The target surface covered by this binder spanned helices, strands and adjoining loops of the ribonuclease P protein component from a Treponema endosymbiont of Eucomonympha sp. It was rich in arginine and lysine, with polar, aromatic and aliphatic side chains among them. The binder was a helical minibinder of 64 residues.

Target sequence: MQRRQVYVKTGPFTCSERIGSSDAIQTLYRKGRQVRVDGAKLFSLQNGQEINRICFTLKRKYGNAVQRNKAKRLGREVYRLTRAELKRGYDLLLLVYPGNDTFHVRHEQFRLLCKKAGLFNA

Starting binder sequence: NEDEADERLKDRLVNLLMESEKHGFITKKEAKRIMDAYMDADPDEARKIVRDLSKYLKEQLAKQ

Here is the predicted structure of the unmutated complex.
């Protein structure tokens, strides 16, 4: 059992951290850096702002509504727990595939994707 | 490596989409649909999408 780190959480995932437009998502696809691991992809592109924004997406036919809602909640939680370690000013899109959707697995997937994308602070 | 190959494949798709749109062979809506399908695809399916679009573009150019 891992020792709990002592953090003061800054709050929930906010609206300002969401990518809200189809055009911004298409730009991220066309110009962004793509990295992948088994079970997930990450796209990243500098956005010229002071904060990161993220979109959580699921592969088509990921599962039923319950499974989709769980996957999105896990993605938000994994991001919230990792974001303080990341470089600022990026638009991100996380695409997850059906599979082992436990917190531990999704957390490891996201951290490896961020490492491959060079998003961790030095 | 695999990431560089993935980047090359995506760049190829983007160029094919731009060229096909420029000639009027596909609409903006169709280009977005193809991009979304590519992003959702596993590696084998992604390669097939690029090959199919490349073939389509060549066929359309040959008809001009």
């Amino acid at each position: 059992m891992q020792r709990r780190q002592v953090y003061v959480k800054t709050g929930p995932f906010t609206c300002s951290e969401r990518i809200g437009s189809s055009d911004a998502i298409q730009t991220l696809y066309r110009k962004g850096r793509q990295v992948r691991v088994d079970g997930a992809k990450l796209f990243s592109l500098q956005n010229g702002q002071e904060i990161n924004r993220i979109c959580f997406t699921l592969k088509r036919k990921y599962g039923n509504a319950v499974q989709r809602n769980k996957a999105k909640r896990l993605g938000r939680e994994v991001y919230r727990l990792t974001r303080a370690e990341l470089k600022r000013g990026y638009d991100l899109l996380l695409l997850v595939y059906p599979g082992n959707d436990t917190f531990h697995v999704r957390h490891e997937q996201f951290r490896l994707l961020c490492k491959k994308a060079g998003l961790f602070n030095a | 490596n695999e990431d560089e190959a993935d980047e090359r494949l995506k760049d190829r798709l983007v160029n094919l989409l731009m060229e096909s749109e420029k000639h009027g062979f596909i609409t903006k809506k169709e280009a977005k649909r193809i991009m979304d399908a590519y992003m959702d695809a596993d590696p084998d399916e992604a390669r097939k999408i690029v090959r199919d679009l490349s073939k389509y573009l060549k066929e359309q150019l040959a008809k001009q």

All structures and binding outcomes here were computed predictions, not measurements. The starting design, which could not be placed reliably on the target, served as the first running best.

## Candidate 1

The binder with p.Asp6Phe/p.Glu7Ala/p.Lys32Arg was a weaker predicted hit than the running best. Its first helix lost two acids, while its second kept a positive charge at position 32. Neither design had a dependable pose, so contacts could not explain the decline.

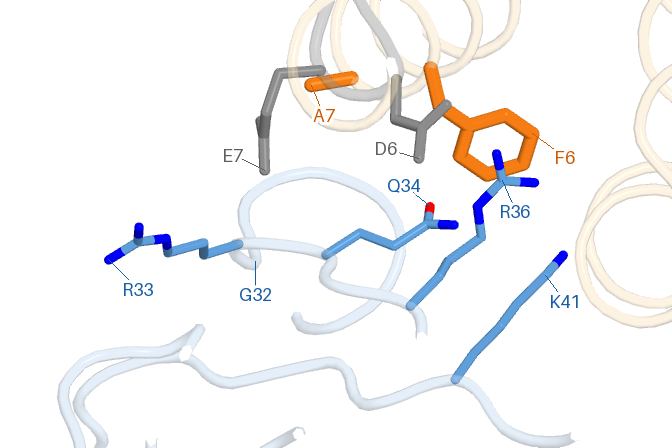
Replacements p.Asp6Phe/p.Glu7Ala near target Gln34, Arg36 and Lys41, with old side chains in gray, new ones in orange and target residues in blue. Each close-up shows one of several predicted models, with close polar atoms joined by dashes; a bond that most other predictions lack is treated as absent in the text.

## Candidate 2

With p.Lys10Thr in place, the binder was predicted to underperform the running best. A long, positive side chain in the first helix became a short, branched one that generally suits helices less well. No trustworthy contacts were available to suggest a cause.

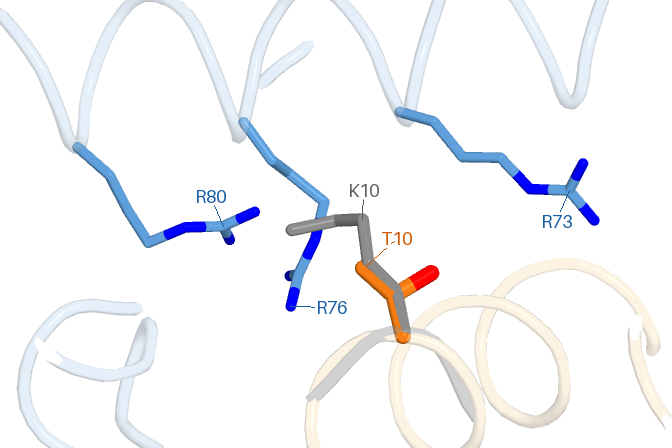
Replacement p.Lys10Thr near target Arg73, Arg76 and Arg80, with the old binder laid onto the new pose.

## Candidate 3

Predicted affinity for p.Asp3Pro/p.Met18Ile/p.Asp36Asn declined from the running best. The first two helices each lost an acid, and the first also traded a flexible methionine for a branched isoleucine. Placement remained uncertain, leaving the result unexplained.

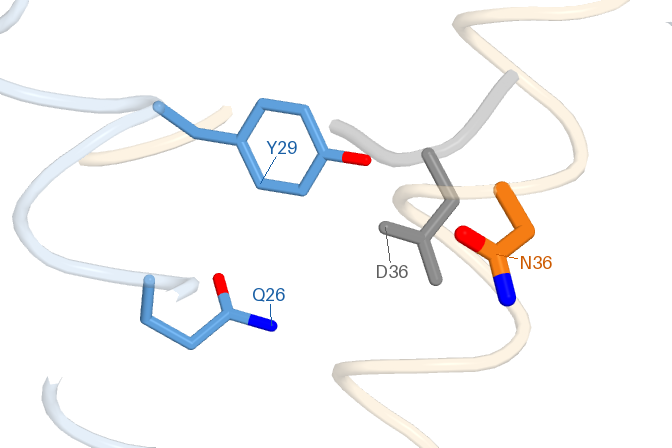
Replacement p.Asp36Asn beside target Gln26 and Tyr29.

## Candidate 4

The binder with p.Asp6Gly was a weaker modelled hit than the running best. Glycine removed a charge and may have loosened the first helix, although there was again no reliable interface to inspect. The starting design remained the running best.

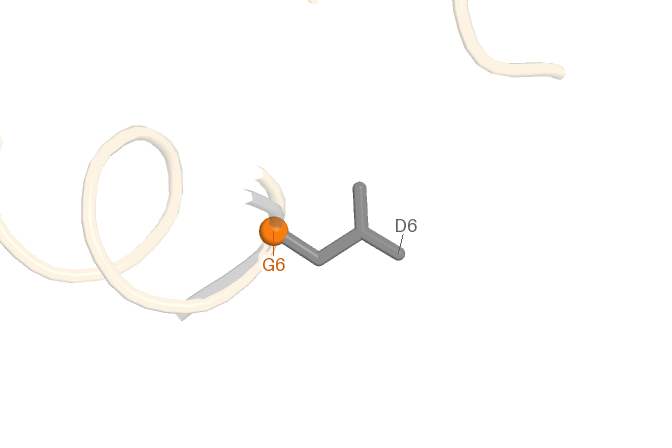
Replacement p.Asp6Gly, with the old binder laid onto the new pose and no target residue close enough to draw.

## Candidate 5

With p.Lys10Arg/p.Met18Glu/p.Lys28Tyr/p.Asp40Ile in place, the binder was predicted to outbind the running best by a wide margin. A well-defined pose emerged. In the binder's first helix, Arg10 hydrogen-bonded to the backbone of target Tyr29, Arg30 and Gly32 and lay against Arg30, which binder Glu18 only grazed. In the second helix, Tyr28 hydrogen-bonded to target Asp23, and Ile40 rested against target Arg60.

Arginine can donate hydrogen bonds to several backbone carbonyls at once, making it a plausible anchor, but no replacement was tested alone. All four were carried forward.

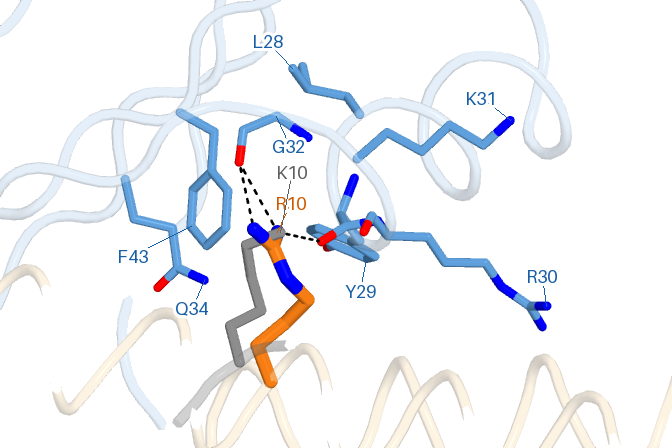
Replacement p.Lys10Arg among target Tyr29, Arg30, Gly32 and Gln34.

## Candidate 6

Computed affinity for p.Asp6Phe/p.Val14Ile/p.Ala31Trp fell far below the running best, and the pose became uncertain. Binder Asp6 had formed salt bridges with target Arg36 and Lys41, which phenylalanine could not supply. Binder Val14 had leaned on target Arg30 and binder Ala31 had brushed it, so enlarging both may also have crowded that arginine.

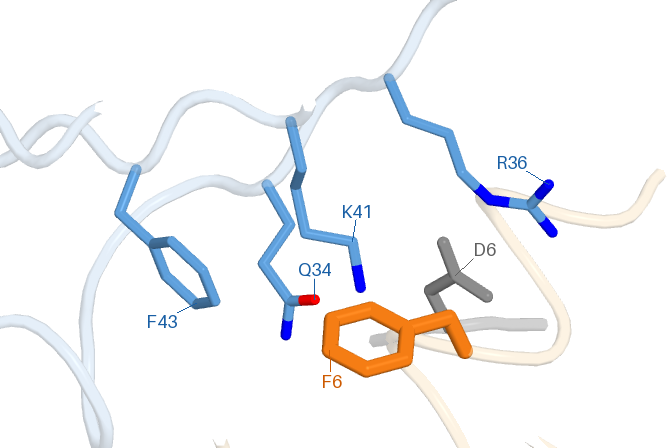
Replacement p.Asp6Phe, overlaid on the earlier pose, near target Gln34, Arg36, Lys41 and Phe43.

## Candidate 7

The binder with p.Glu2Lys/p.Ala31Gln/p.Ile40Glu was a much weaker predicted hit than the running best and had no dependable placement. Binder Glu2 had paired with target Arg36, so lysine probably turned attraction into repulsion. Glutamine added bulk near target Arg30, while glutamate replaced the nonpolar side chain that had rested on target Arg60. Offering that arginine an acid did not rescue the combination.

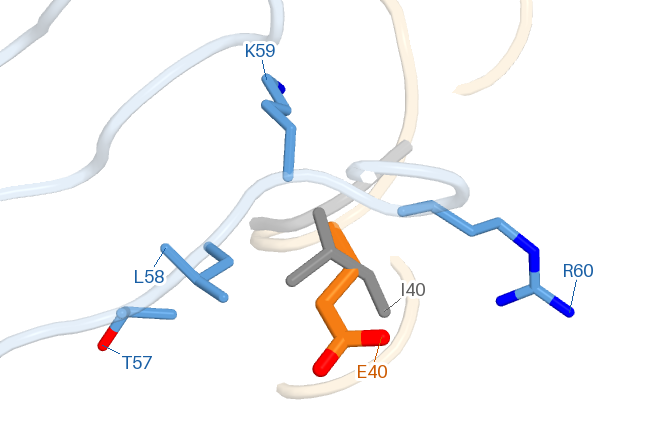
Replacement p.Ile40Glu, overlaid on the earlier pose, beside target Thr57, Leu58, Lys59 and Arg60.

## Candidate 8

With p.Glu2Ser/p.Asp3Tyr/p.Glu7Pro/p.Tyr28His in place, the binder was predicted to fall well short of the running best. No reliable pose survived. Three binder acids were gone: Glu2 had paired with target Arg36, Asp3 with target Lys116, and Glu7 had hydrogen-bonded to the backbone of target Gln34. Proline may also have distorted the first helix, and histidine replaced the tyrosine that had bonded to target Asp23.

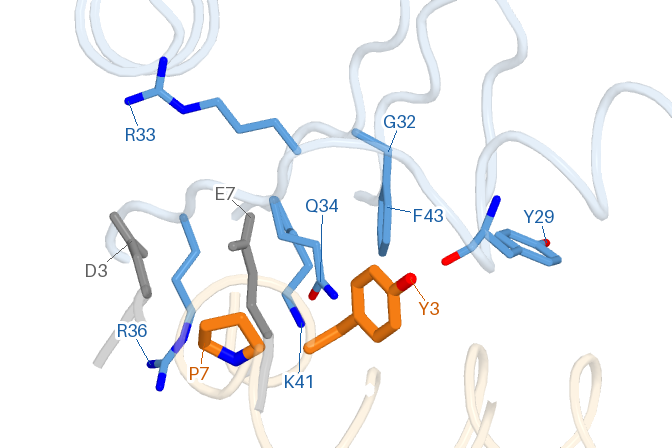
Replacements p.Asp3Tyr/p.Glu7Pro, overlaid on the earlier pose, near target Arg33, Gln34, Arg36 and Lys41.

## Candidate 9

Predicted affinity for p.Glu2Gln/p.Arg10Asn/p.Met35Leu dropped sharply from the running best, and the binder lost its defined position. Asparagine was probably too short to reproduce the backbone hydrogen bonds made by binder Arg10. Glutamine also removed the charge facing target Arg36, and leucine reshaped a side chain that had fitted against target Gln26 and Tyr29. Any of these could have contributed.

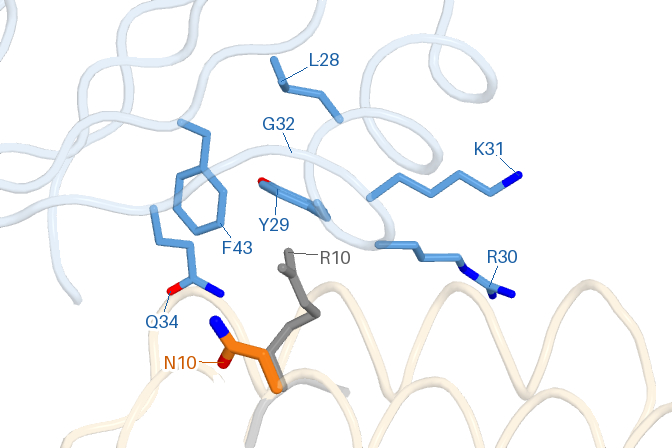
Replacement p.Arg10Asn, overlaid on the earlier pose, near target Tyr29, Arg30 and Gly32.

## Candidate 10

The binder with p.Asp36His was a much stronger predicted hit than the running best. In the second helix, Asp36 had hydrogen-bonded to target Gln26. Histidine instead both hydrogen-bonded to and lay against target Tyr29, suggesting that a polar ring suited this aromatic neighbour better than a small acid.

Other contacts appeared too. The backbone of binder Lys32 bonded to target Gln26, while binder Ile40 gained packing against target Lys59 and a backbone-to-backbone hydrogen bond with target Arg60. This single replacement seemed to seat the helix better and was carried forward.

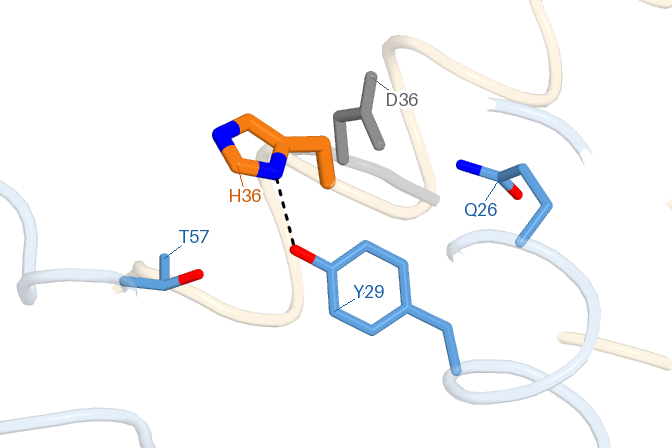
Replacement p.Asp36His with target Gln26, Tyr29 and Thr57.

## Candidate 11

With p.Met39Val/p.Lys48Arg/p.Lys63Ala in place, the binder was predicted to underperform the running best severely, and its pose was unresolved. Binder Met39, in the second helix, had nestled against target Tyr29 and Phe43 and bonded through its backbone to target Lys59. Neither lysine, both in the binder's third helix, had touched the target consistently. Lost packing was one possible cause, but the three effects could not be separated.

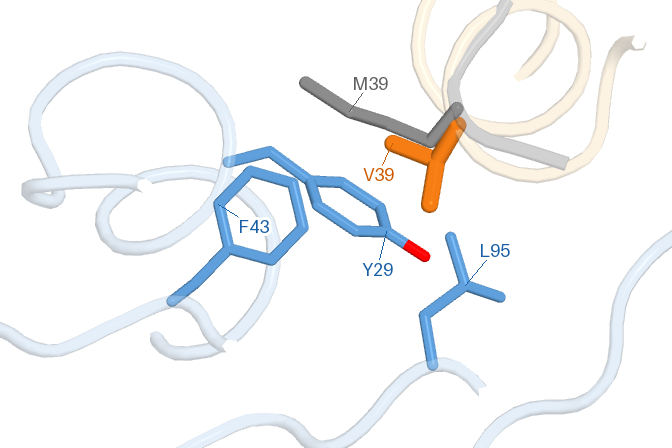
Replacement p.Met39Val, overlaid on the earlier pose, near target Tyr29, Phe43 and Leu95.

## Candidate 12

Modelled affinity for p.Ala31Gly/p.Met39Val/p.Ala46Gln improved over the running best. Binder Val39 kept the packing against target Tyr29 and Phe43, though not the backbone bond to Lys59. Binder Gly31, like alanine, only brushed target Arg30, and Gln46 in the third helix newly grazed target Lys59. Elsewhere, binder Met35 gained contact with target Arg30, and target Asp23 exchanged its hydrogen bond with binder Tyr28 for a salt bridge with binder Lys32.

All three replacements were carried forward. Valine had now appeared in both a loss and a gain, so the accompanying replacements evidently mattered, although the contacts did not establish how.

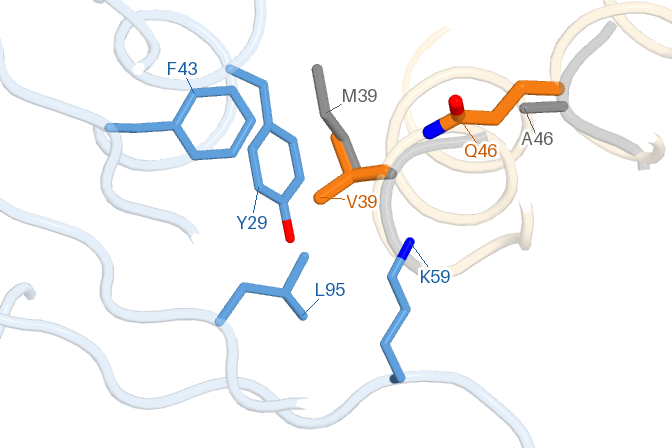
Replacements p.Met39Val/p.Ala46Gln with target Tyr29, Phe43, Lys59 and Leu95.

## Candidate 13

The binder with p.Glu7Leu/p.Arg10Trp/p.His36Ile/p.Ala37Glu was a far weaker computed hit than the running best and could not be placed reliably. Hydrophobic residues displaced three of its hydrogen-bonding side chains: Glu7 had reached the target backbone at Gln34, Arg10 had reached it at Tyr29 and Gly32, and His36 had engaged target Tyr29. Binder Ala37 had made no lasting contact. Nonpolar bulk was apparently a poor substitute for these directional bonds.

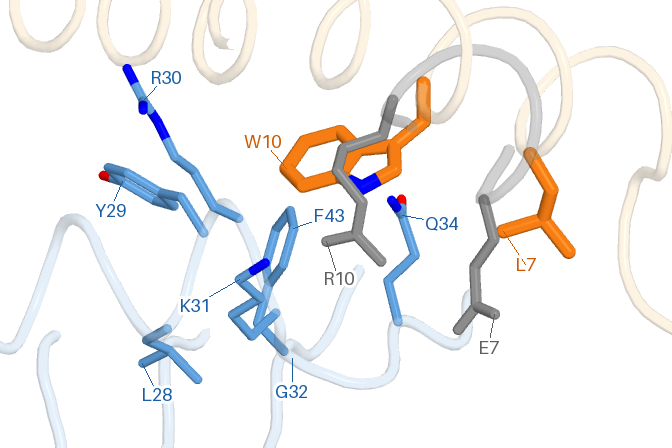
Replacements p.Glu7Leu/p.Arg10Trp near target Tyr29, Arg30, Gly32 and Gln34.

## Candidate 14

With p.Glu2Gln/p.Asp3Tyr/p.Asp6Val/p.Ile40Thr in place, the binder was expected to bind far less well than the running best. Its first helix lost the salt bridges to target Arg36, Lys41 and Lys116, along with the bond from binder Glu7 to target Gln34. Binder Thr40 only skimmed target Lys59 and Arg60, where isoleucine had provided packing and a backbone bond. A new salt bridge from binder Asp42 to target Lys59 apparently could not offset losses on both helices.

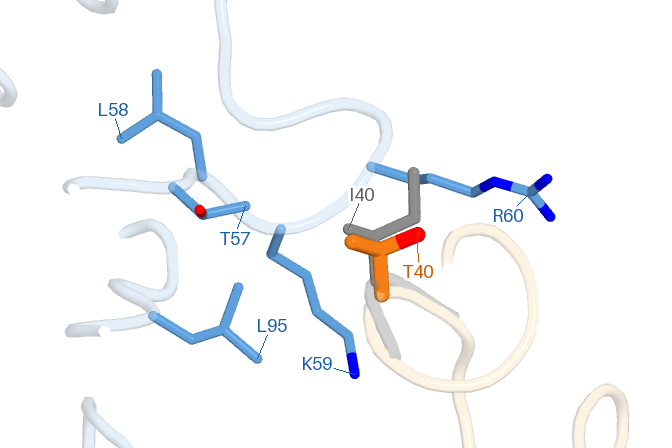
Replacement p.Ile40Thr near target Thr57, Leu58, Lys59, Arg60 and Leu95.

## Candidate 15

Predicted affinity for p.Glu2Asp/p.Asp6Leu/p.Leu17Arg/p.Glu21Met declined steeply from the running best. In the first helix, the shorter Asp2 scarcely reached target Arg36, and Leu6 lay against that arginine but gave up aspartate's salt bridges. Binder Asp3 paired with target Arg36 instead of Lys116 and lost its other contacts.

Target Arg30 lost its salt bridge to binder Glu21 and faced a like charge in binder Arg17, where leucine had only brushed it. These electrostatic costs probably outweighed the new hydrogen bonds, including one from binder Arg17 to target Gln26.

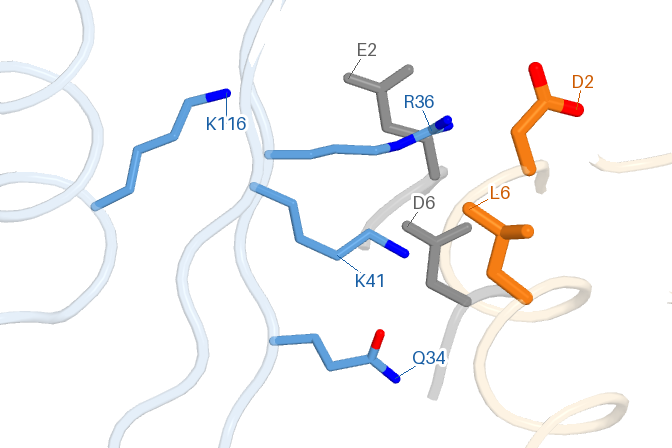
Replacements p.Glu2Asp/p.Asp6Leu with target Gln34, Arg36, Lys41 and Lys116.

## Candidate 16

The binder with p.Asp6Asn/p.Tyr28Asn/p.Asp42Glu was a weaker predicted hit than the running best. Binder Asn6 resembled aspartate in size but lost the salt bridges to target Arg36 and Lys41, suggesting that charge mattered there. Binder Glu2 and Asp3 also lost contacts along target Val35 and Arg36. Binder Asn28 gave up tyrosine's light contacts, while Glu42, in a binder loop, grazed target Lys59 as aspartate had.

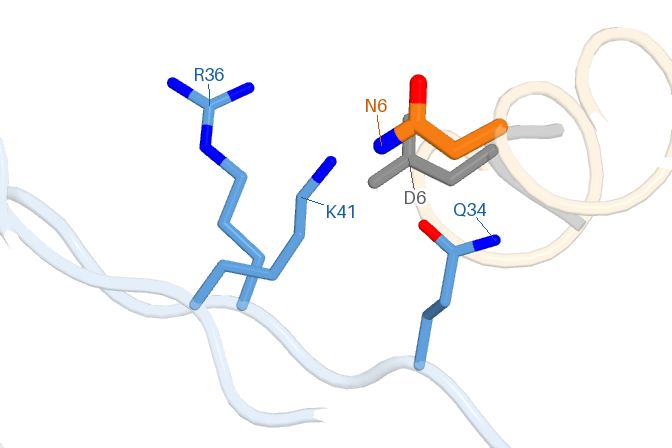
Replacement p.Asp6Asn beside target Gln34, Arg36 and Lys41.

## Candidate 17

With p.Val39Tyr in place, the binder was predicted to underperform the running best. Tyrosine kept the packing against target Tyr29 and Phe43, added a hydrogen bond to the Tyr29 backbone, and bonded through its own backbone to target Lys59. Binder Asp6 also gained contact with target Gln34. These additions did not explain the decline, though accommodating the larger ring may have carried a cost.

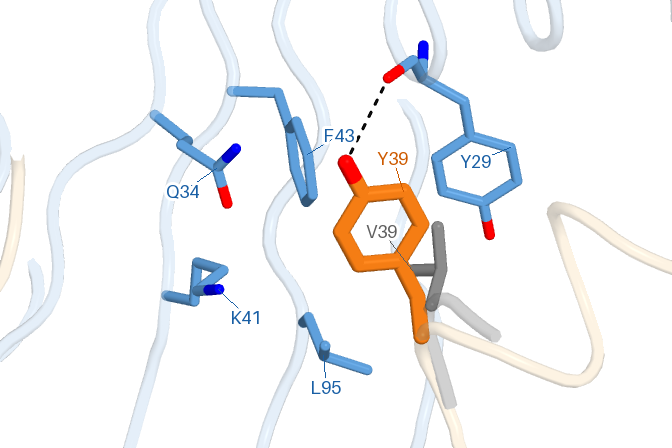
Replacement p.Val39Tyr among target Tyr29, Gln34, Lys41, Phe43 and Leu95.

## The resulting design

The best design overall was candidate 12, carrying p.Lys10Arg/p.Met18Glu/p.Lys28Tyr/p.Ala31Gly/p.Asp36His/p.Met39Val/p.Asp40Ile/p.Ala46Gln. It had a confidently modelled interface and was predicted to bind far better than the start.

Final binder sequence: NEDEADERLRDRLVNLLEESEKHGFITYKEGKRIMHAYVIADPDEQRKIVRDLSKYLKEQLAKQ

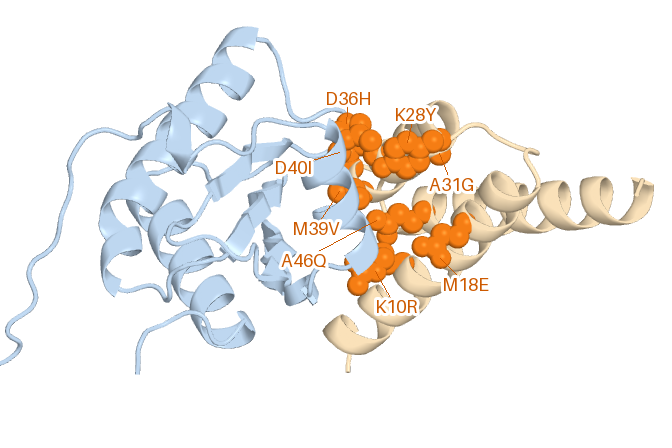
The whole final complex, with the target in pale blue, the binder in pale orange and side chains that differ from the start as orange spheres.

Along the binder's first helix, the predictions favored acids facing the target's positive charges: Glu2 at target Arg36, Asp3 at target Lys116, Asp6 at target Arg36 and Lys41, and Glu21 at target Arg30. They also favored binder Glu7 and Arg10 as long polar side chains reaching the target backbone, with a compact Val14 against target Arg30.

Along the second helix, they favored a hydrogen-bonding ring at binder His36, the only gain traced to a single replacement. Nonpolar Met35 and Val39 joined it around target Tyr29, and Ile40 lay against target Lys59 and Arg60. Binder Lys32 supplied a positive charge for target Asp23.

The predictions disfavored neutralizing or reversing the interface acids, replacing binder Arg10, adding bulk or positive charge near target Arg30, putting a polar residue at binder position 40, and enlarging binder Val39 to tyrosine. Only the last was tested alone, so the other cautions remained inferences from grouped replacements.